Side-chain substitutions in a nanobody against an archaeal metal dependent phosphohydrolase

Target, a metal dependent phosphohydrolase from Archaea (possibly a single domain): MEGVVAEARRVARESLGSDFDHGYPHVERVRKWAWEIVREEGLKVDPLVLDLSVYLHDVGRVIGEPHAYYSAVFAAGFLRRWGLDDAVVEKVVNAIEYHSFSYSRSKKVWPMSTEALVLSDADKLDALGVVGFLRVFAYNWKTGGSMDDIIRHFHEKIFRLKDLMHFSYSKRKAEELTSRVERVVKELVEELSSSGKES

Starting nanobody, numbered sequentially along the chain: QVQLQESGGGLVQAGGSLRLSCAASGITISKYNMAWYRQTPGKQRERIAIIFKVGVTIYVDSVKGRFTISRDDAKNTMYLQMNSLIPEDTAVYYCNLAQLRGGILVHFWGRGTQVTVSS

Co-folded model of the target and the binder:
Amino acid sequence: MEGVVAEARRVARESLGSDFDHGYPHVERVRKWAWEIVREEGLKVDPLVLDLSVYLHDVGRVIGEPHAYYSAVFAAGFLRRWGLDDAVVEKVVNAIEYHSFSYSRSKKVWPMSTEALVLSDADKLDALGVVGFLRVFAYNWKTGGSMDDIIRHFHEKIFRLKDLMHFSYSKRKAEELTSRVERVVKELVEELSSSGKES
Amino acid sequence: QVQLQESGGGLVQAGGSLRLSCAASGITISKYNMAWYRQTPGKQRERIAIIFKVGVTIYVDSVKGRFTISRDDAKNTMYLQMNSLIPEDTAVYYCNLAQLRGGILVHFWGRGTQVTVSS
Repeated sequence: MEGVVAEARRVARESLGSDFDHGYPHVERVRKWAWEIVREEGLKVDPLVLDLSVYLHDVGRVIGEPHAYYSAVFAAGFLRRWGLDDAVVEKVVNAIEYHSFSYSRSKKVWPMSTEALVLSDADKLDALGVVGFLRVFAYNWKTGGSMDDIIRHFHEKIFRLKDLMHFSYSKRKAEELTSRVERVVKELVEELSSSGKES
Repeated sequence: QVQLQESGGGLVQAGGSLRLSCAASGITISKYNMAWYRQTPGKQRERIAIIFKVGVTIYVDSVKGRFTISRDDAKNTMYLQMNSLIPEDTAVYYCNLAQLRGGILVHFWGRGTQVTVSS
């Protein structure tokens, strides 16, 4: 039982590597957020379902997009090889499919469990604040995104994530973290267009 | 330098079988997930089977139950056993290895091997 969670953690660590933005460090930050949401909301969750969902939610990135699909299919195969009950496997698969807004909307995936809602909120919280700011730049710098594209991405997506939260605690934290990233982005834009550039 | 070399393609009658091989050099495949793709003329390359280094496999519906992806890490080789072949399986088959580097997939491809299934 705890053996399967430890193995899921090992798979995530080995599959995703050590990159700050989308590697295993992201998974650990999501886990911290997930359990903080559970604690602060007084939620009843199955720890096995929640931890497996967190550790496995991004492993499909090693295959490509849509990574939620490939993570879910991997999780189903992996967990069945461990002999977990079908009910547990279905909840983990659903949580993984649901965590991606674009994927779940396009496939009409509805959450089956509290764990799915927690994972969704926790994953989005890691996209916010100063941590989220660094994640966006780390990824886009590697992929050749222009500064204008990056700033547009903040306004079109990142600043709106707070509106997708399912729990009151998550919403309050998302609003706080969004305010932080908005301030950092505003300061960045001001510095780049500096009125002090005049001689 | 990473090289992937497919072999085992050819002409086969419907209902027949083929086994494709992908020999790797310049990389140790035991550390990576691998896949088979295929491409028919005028269509985009389709991923049909995936094998994770931990042994989990994924197949598209059109080949599930007929094709089996496997790996022999000691020989640094991946395989695709194709059974109950139908004319729609006619395509160029490609070996693939992908590395996740900084959140971006970097793909390595073989040259491809032609499989032709006659009725």

All structures and effects on binding were computed, and none was measured.

Trial 1. F52Y and V56S in CDR2 were combined with I104G in CDR3. Binder F52 had rested against target I63 and F74, V56 against target F74, G77 and F78, and I104 against target K142 and T143. The substitutions were predicted to make the binder inferior to the reference, initially the starting design. The variant could not be placed reliably on the target. Removing nonpolar bulk at two contact sites probably hurt, although the individual effects were not separable.

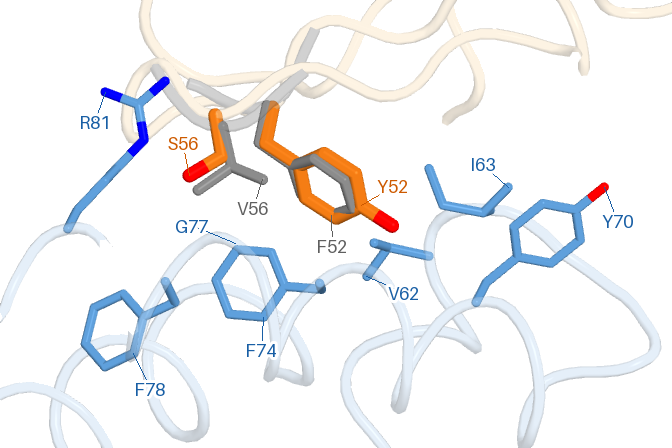
F52Y and V56S near target I63, F74 and F78, with the variant laid onto the earlier pose (old side chains gray, new ones orange, target residues blue). Throughout, dashed lines are the polar contacts of just the one model drawn; the text follows the consensus of the predictions, so the two can differ.

Trial 2. K53S in CDR2 replaced a lysine that formed a salt bridge with target E14. In CDR3, A98L enlarged a residue that grazed target V62, and H107D changed one without a steady contact. In the prediction, this variant bound less tightly than the reference. Its binding mode was uncertain. Serine could not maintain the salt bridge, and leucine may have been too large beside target V62.

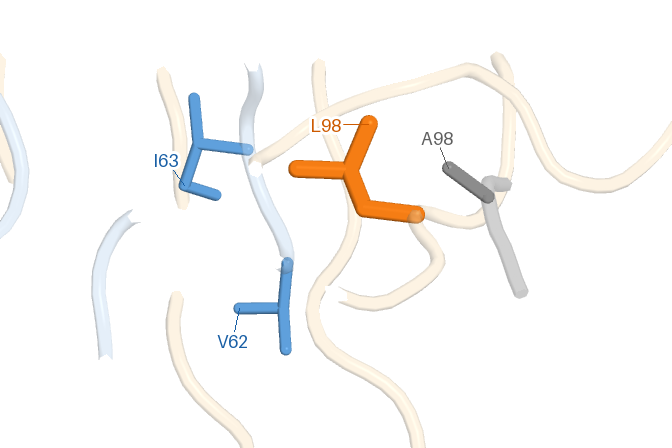
A98L beside target V62 and I63, with the variant laid onto the earlier pose.

Trial 3. K53M removed the charge facing target E14, and I58L, also in CDR2, reshaped a side chain lying against target V73. The binder was a stronger predicted hit and became the reference. M53 only brushed target V11, E14 and S15, while L58 reached both target Y70 and V73. Broader nonpolar contact with this helix may have outweighed the lost salt bridge.

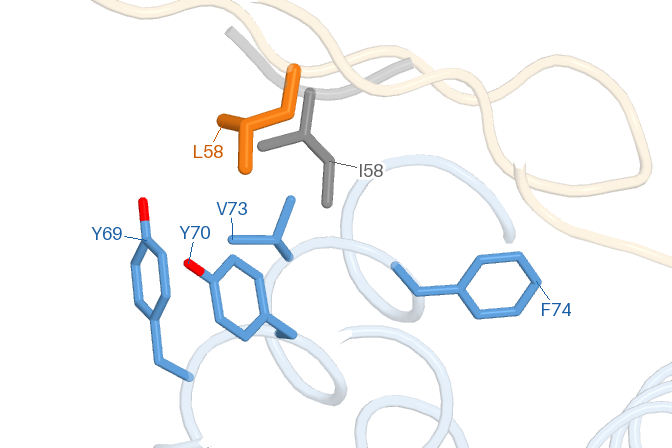
I58L with target Y69, Y70, V73 and F74.

Trial 4. F52I replaced the ring that contacted target I63, V73 and F74, and I104R put a positive charge in place of the isoleucine against target K142 and T143. A large loss in affinity relative to the reference was predicted. No dependable complex emerged. CDR2 was left without an aromatic ring on this hydrophobic patch, and arginine may have been repelled by target K142.

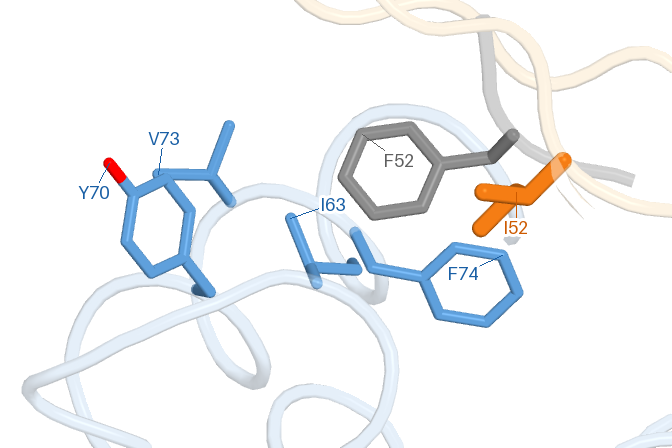
F52I with target I63, Y70, V73 and F74.

Trial 5. N33F in CDR1 and V54M and V56L in CDR2 enlarged residues that touched target I63, F74 and G77, respectively. Together they were predicted to make the binder far inferior to the reference. Its position on the target was unresolved. Greasier side chains might seem suited to this surface, but three enlargements around binder F52 possibly crowded it.

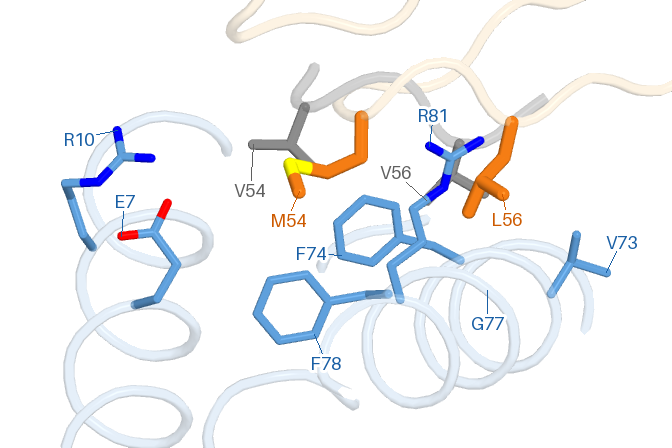
V56L and V54M with target V73, F74, G77, F78 and R81.

Trial 6. M53I altered the residue brushing target V11, E14 and S15, and G102F replaced a CDR3 glycine whose backbone hydrogen-bonded to target D19 and K142. The variant was expected to bind less tightly than the reference. I53 settled against target V11 and binder V54 gained contact with target F78, but F102 only skimmed target D19 and K142. The lost backbone hydrogen bonds plausibly mattered more than the added nonpolar contact.

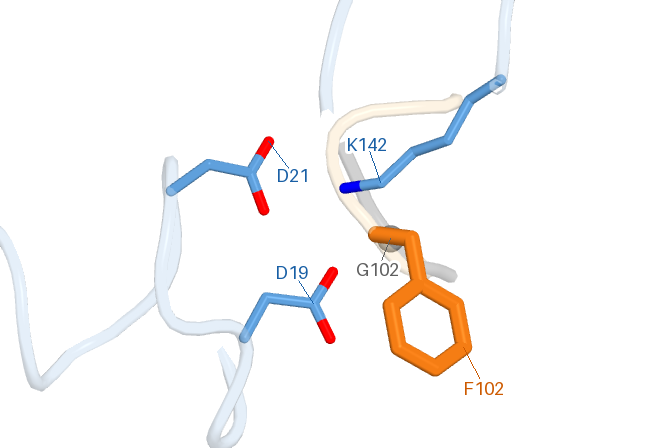
G102F with target D19, D21 and K142.

Trial 7. F52W enlarged the ring on target I63, V73 and F74, and G102V added a side chain to the glycine bonded to target D19 and K142. The binder was a weaker predicted hit than the reference. W52 additionally reached target Y70, while V102 kept both backbone hydrogen bonds and leaned on target K142. These contacts did not explain the decline, though the CDR3 loop may have relied on the flexibility of glycine.

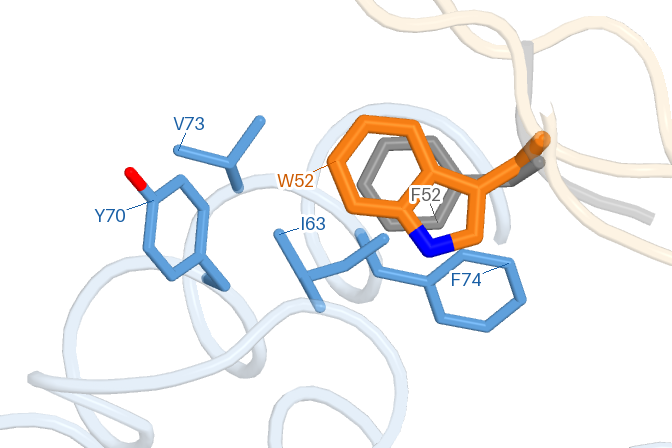
F52W with target I63, Y70, V73 and F74.

Trial 8. N33I, L58V and G103L were introduced together. Binder N33 had touched target I63, L58 had spanned target Y70 and V73, and G103 in CDR3 had lightly approached target D19, Y139 and K142. Computed affinity fell far below that of the reference. The prediction gave no trustworthy arrangement of the two chains. Valine may have been too short to span the helix, and leucine may have distorted the CDR3 loop.

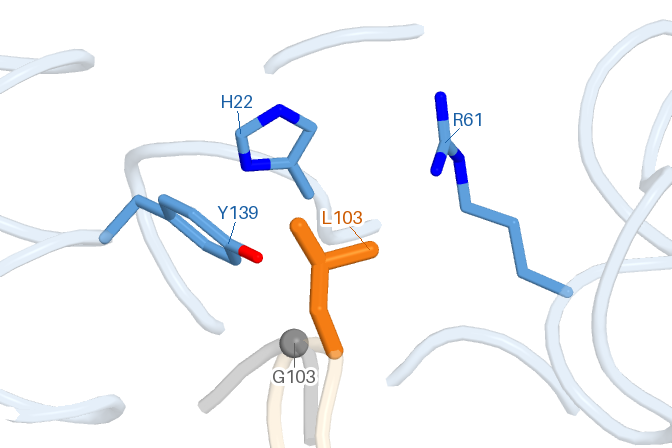
G103L with target H22, R61 and Y139.

Trial 9. F52W, at the contact with target I63, V73 and F74, was paired with A98S, which added a hydroxyl to the residue grazing target V62. The pair was predicted to make the binder superior, and this variant became the reference. W52 touched the same residues as phenylalanine had, and S98 formed a hydrogen bond to the backbone of target V62. Since F52W also appeared in trial 7, the difference between these two variants lay in having S98 and keeping G102. A small polar group probably suited the accessible target backbone.

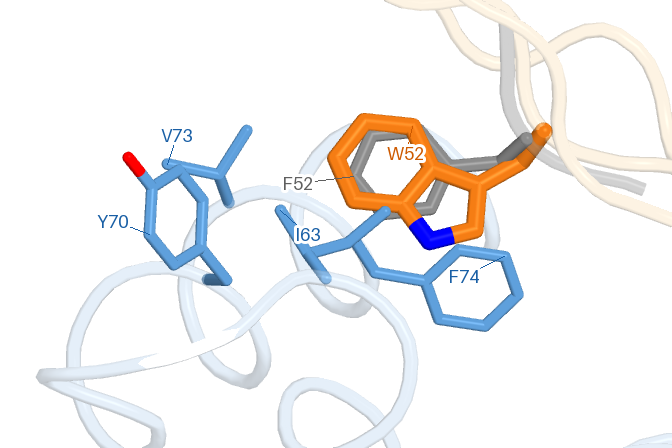
F52W against target I63, Y70, V73 and F74.

Trial 10. W52T, M53K and V56F were made together in CDR2. Binder W52 had covered target I63, V73 and F74, M53 had brushed target E14 and S15, and V56 had lain against target F74, G77 and F78. In the model, the variant bound more tightly, and it became the reference. F56 took over target I63, V73 and F74, while T52 only grazed target V62 and I63. K53 lay against target E14 and hydrogen-bonded to its backbone, and framework R47 gained contact with target I63. Binder N33 lost target I63, I50 lost target Y70, and V54 lost a backbone hydrogen bond to target R81. The aromatic ring had in effect moved from position 52 to 56, with the small threonine probably making room.

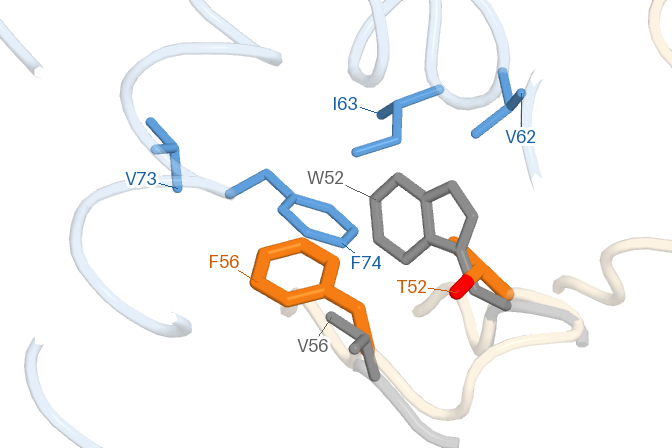
V56F and W52T with target V62, I63, V73 and F74, with the old binder laid onto the new pose.

Trial 11. N33A, L100E and I104F were combined. Binder N33 had touched target V62, L100 in CDR3 had nestled against target L16, R61 and V62, and I104 had met target Y139 and K142. The binder was a far weaker predicted hit than the reference. It could not be docked with any certainty. Glutamate might have paired with target R61, but placing a charge beside target L16 and V62 was probably costly, and the other substitutions may have contributed.

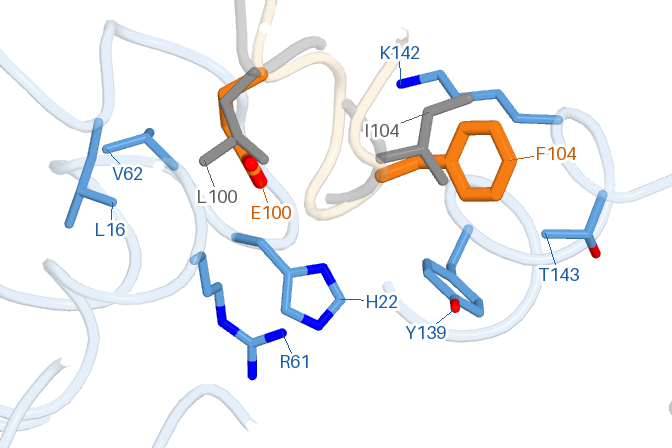
L100E and I104F with target L16, R61, V62, Y139 and K142.

Trial 12. K53S shortened the lysine at target E14, F56V removed the ring on target I63, V73 and F74, and S98L enlarged the serine, which by now only grazed target V62. A large loss in affinity relative to the reference was predicted. No reliable binding geometry was found. With threonine at 52, valine at 56 left the hydrophobic patch without a ring, a likely cause. S53 and L98 had also appeared together in the unfavorable trial 2.

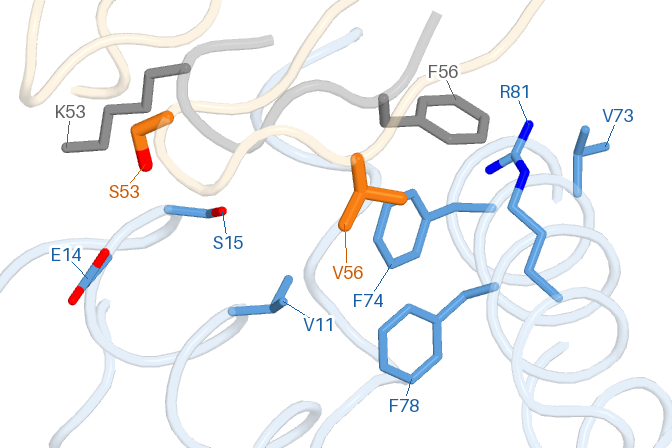
F56V and K53S with target E14, S15, V73 and F74.

Trial 13. F56Y added a hydroxyl to the ring on target I63, V73 and F74, and L58M replaced the leucine against target Y70. The substitutions were predicted to make the binder far inferior to the reference. M58 kept target Y70, but Y56 no longer reached target V73, and binder V54 lost target F74. The hydroxyl may have shifted the ring on this nonpolar surface, although the contact changes were modest for so large a decline.

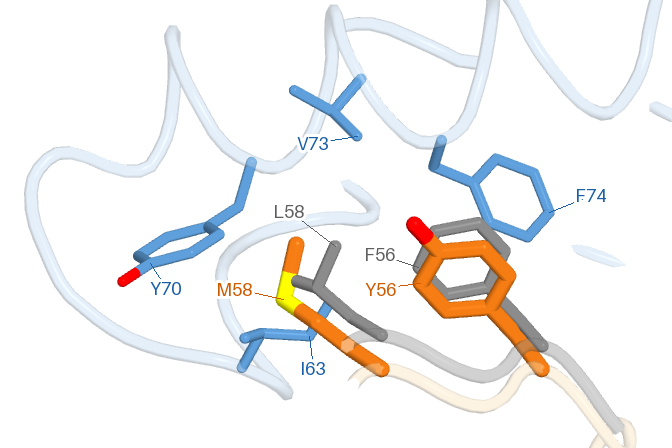
F56Y and L58M with target I63, Y70, V73 and F74.

Trial 14. I50L changed a CDR2 residue touching target I63, F56M replaced the ring on target I63, V73 and F74, and R101G removed a CDR3 side chain that skimmed target D19 and K142. The variant was expected to bind far less tightly than the reference. L50 retained target I63 and G101 still brushed target D19, but M56 held only target F74. Flexible methionine apparently covered the patch less well than a flat ring.

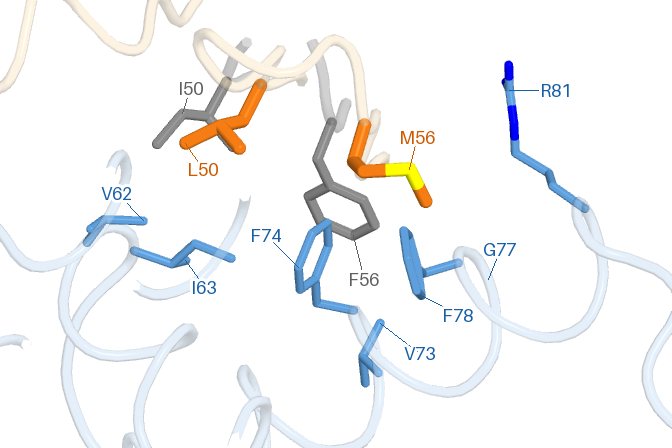
F56M and I50L with target V62, I63, V73 and F74.

Trial 15. I50Y and L100Y placed tyrosines at the contacts with target I63 and with target L16, R61 and V62, respectively. The binder was a weaker predicted hit than the reference. Both tyrosines kept those contacts. Y50 also hydrogen-bonded to the backbone of target V62, and Y100 met target H22 and bonded to its backbone, while binder N33 lost target V62. The contacts, mostly gains, did not account for the outcome.

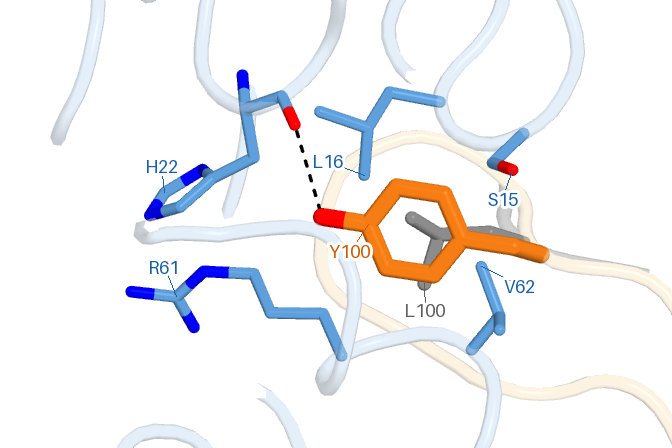
L100Y with target L16, H22, R61 and V62.

The best design was that of trial 10, which differed from the start by F52T, V56F, I58L and A98S. Its interface was modelled with confidence, and its predicted binding was far better than that of the start.

Final nanobody: QVQLQESGGGLVQAGGSLRLSCAASGITISKYNMAWYRQTPGKQRERIAIITKVGFTLYVDSVKGRFTISRDDAKNTMYLQMNSLIPEDTAVYYCNLSQLRGGILVHFWGRGTQVTVSS

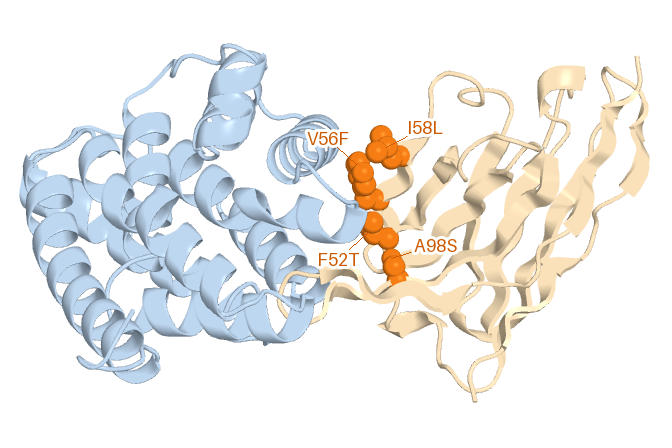
The final complex, with the target pale blue, the binder pale orange and the side chains that differ from the start as orange spheres.

The predictions favored an aromatic ring from CDR2 on the hydrophobic patch of target I63, V73 and F74, best supplied by F56 with a small residue at 52. Around it, they favored L58 on target Y70, I50 on target I63, V54 on target F74 and a long side chain at 53 near target E14. Framework R47, never varied, hydrogen-bonded to target Y70 and the backbone of target I63. In CDR3, the preferred design had a small residue at 98, leucines at 100 and 105 against target V62, G102 bonding to target D19 through its backbone, and I104 against target Y139 and K142. Variants fared worse when they lacked a ring at both 52 and 56, had tyrosine at either, put a charge at 100 or 104, enlarged position 98 to leucine, or replaced G102 or G103. Because substitutions were always made in combination, these preferences remained inferences, and additional contacts alone did not ensure better predicted binding.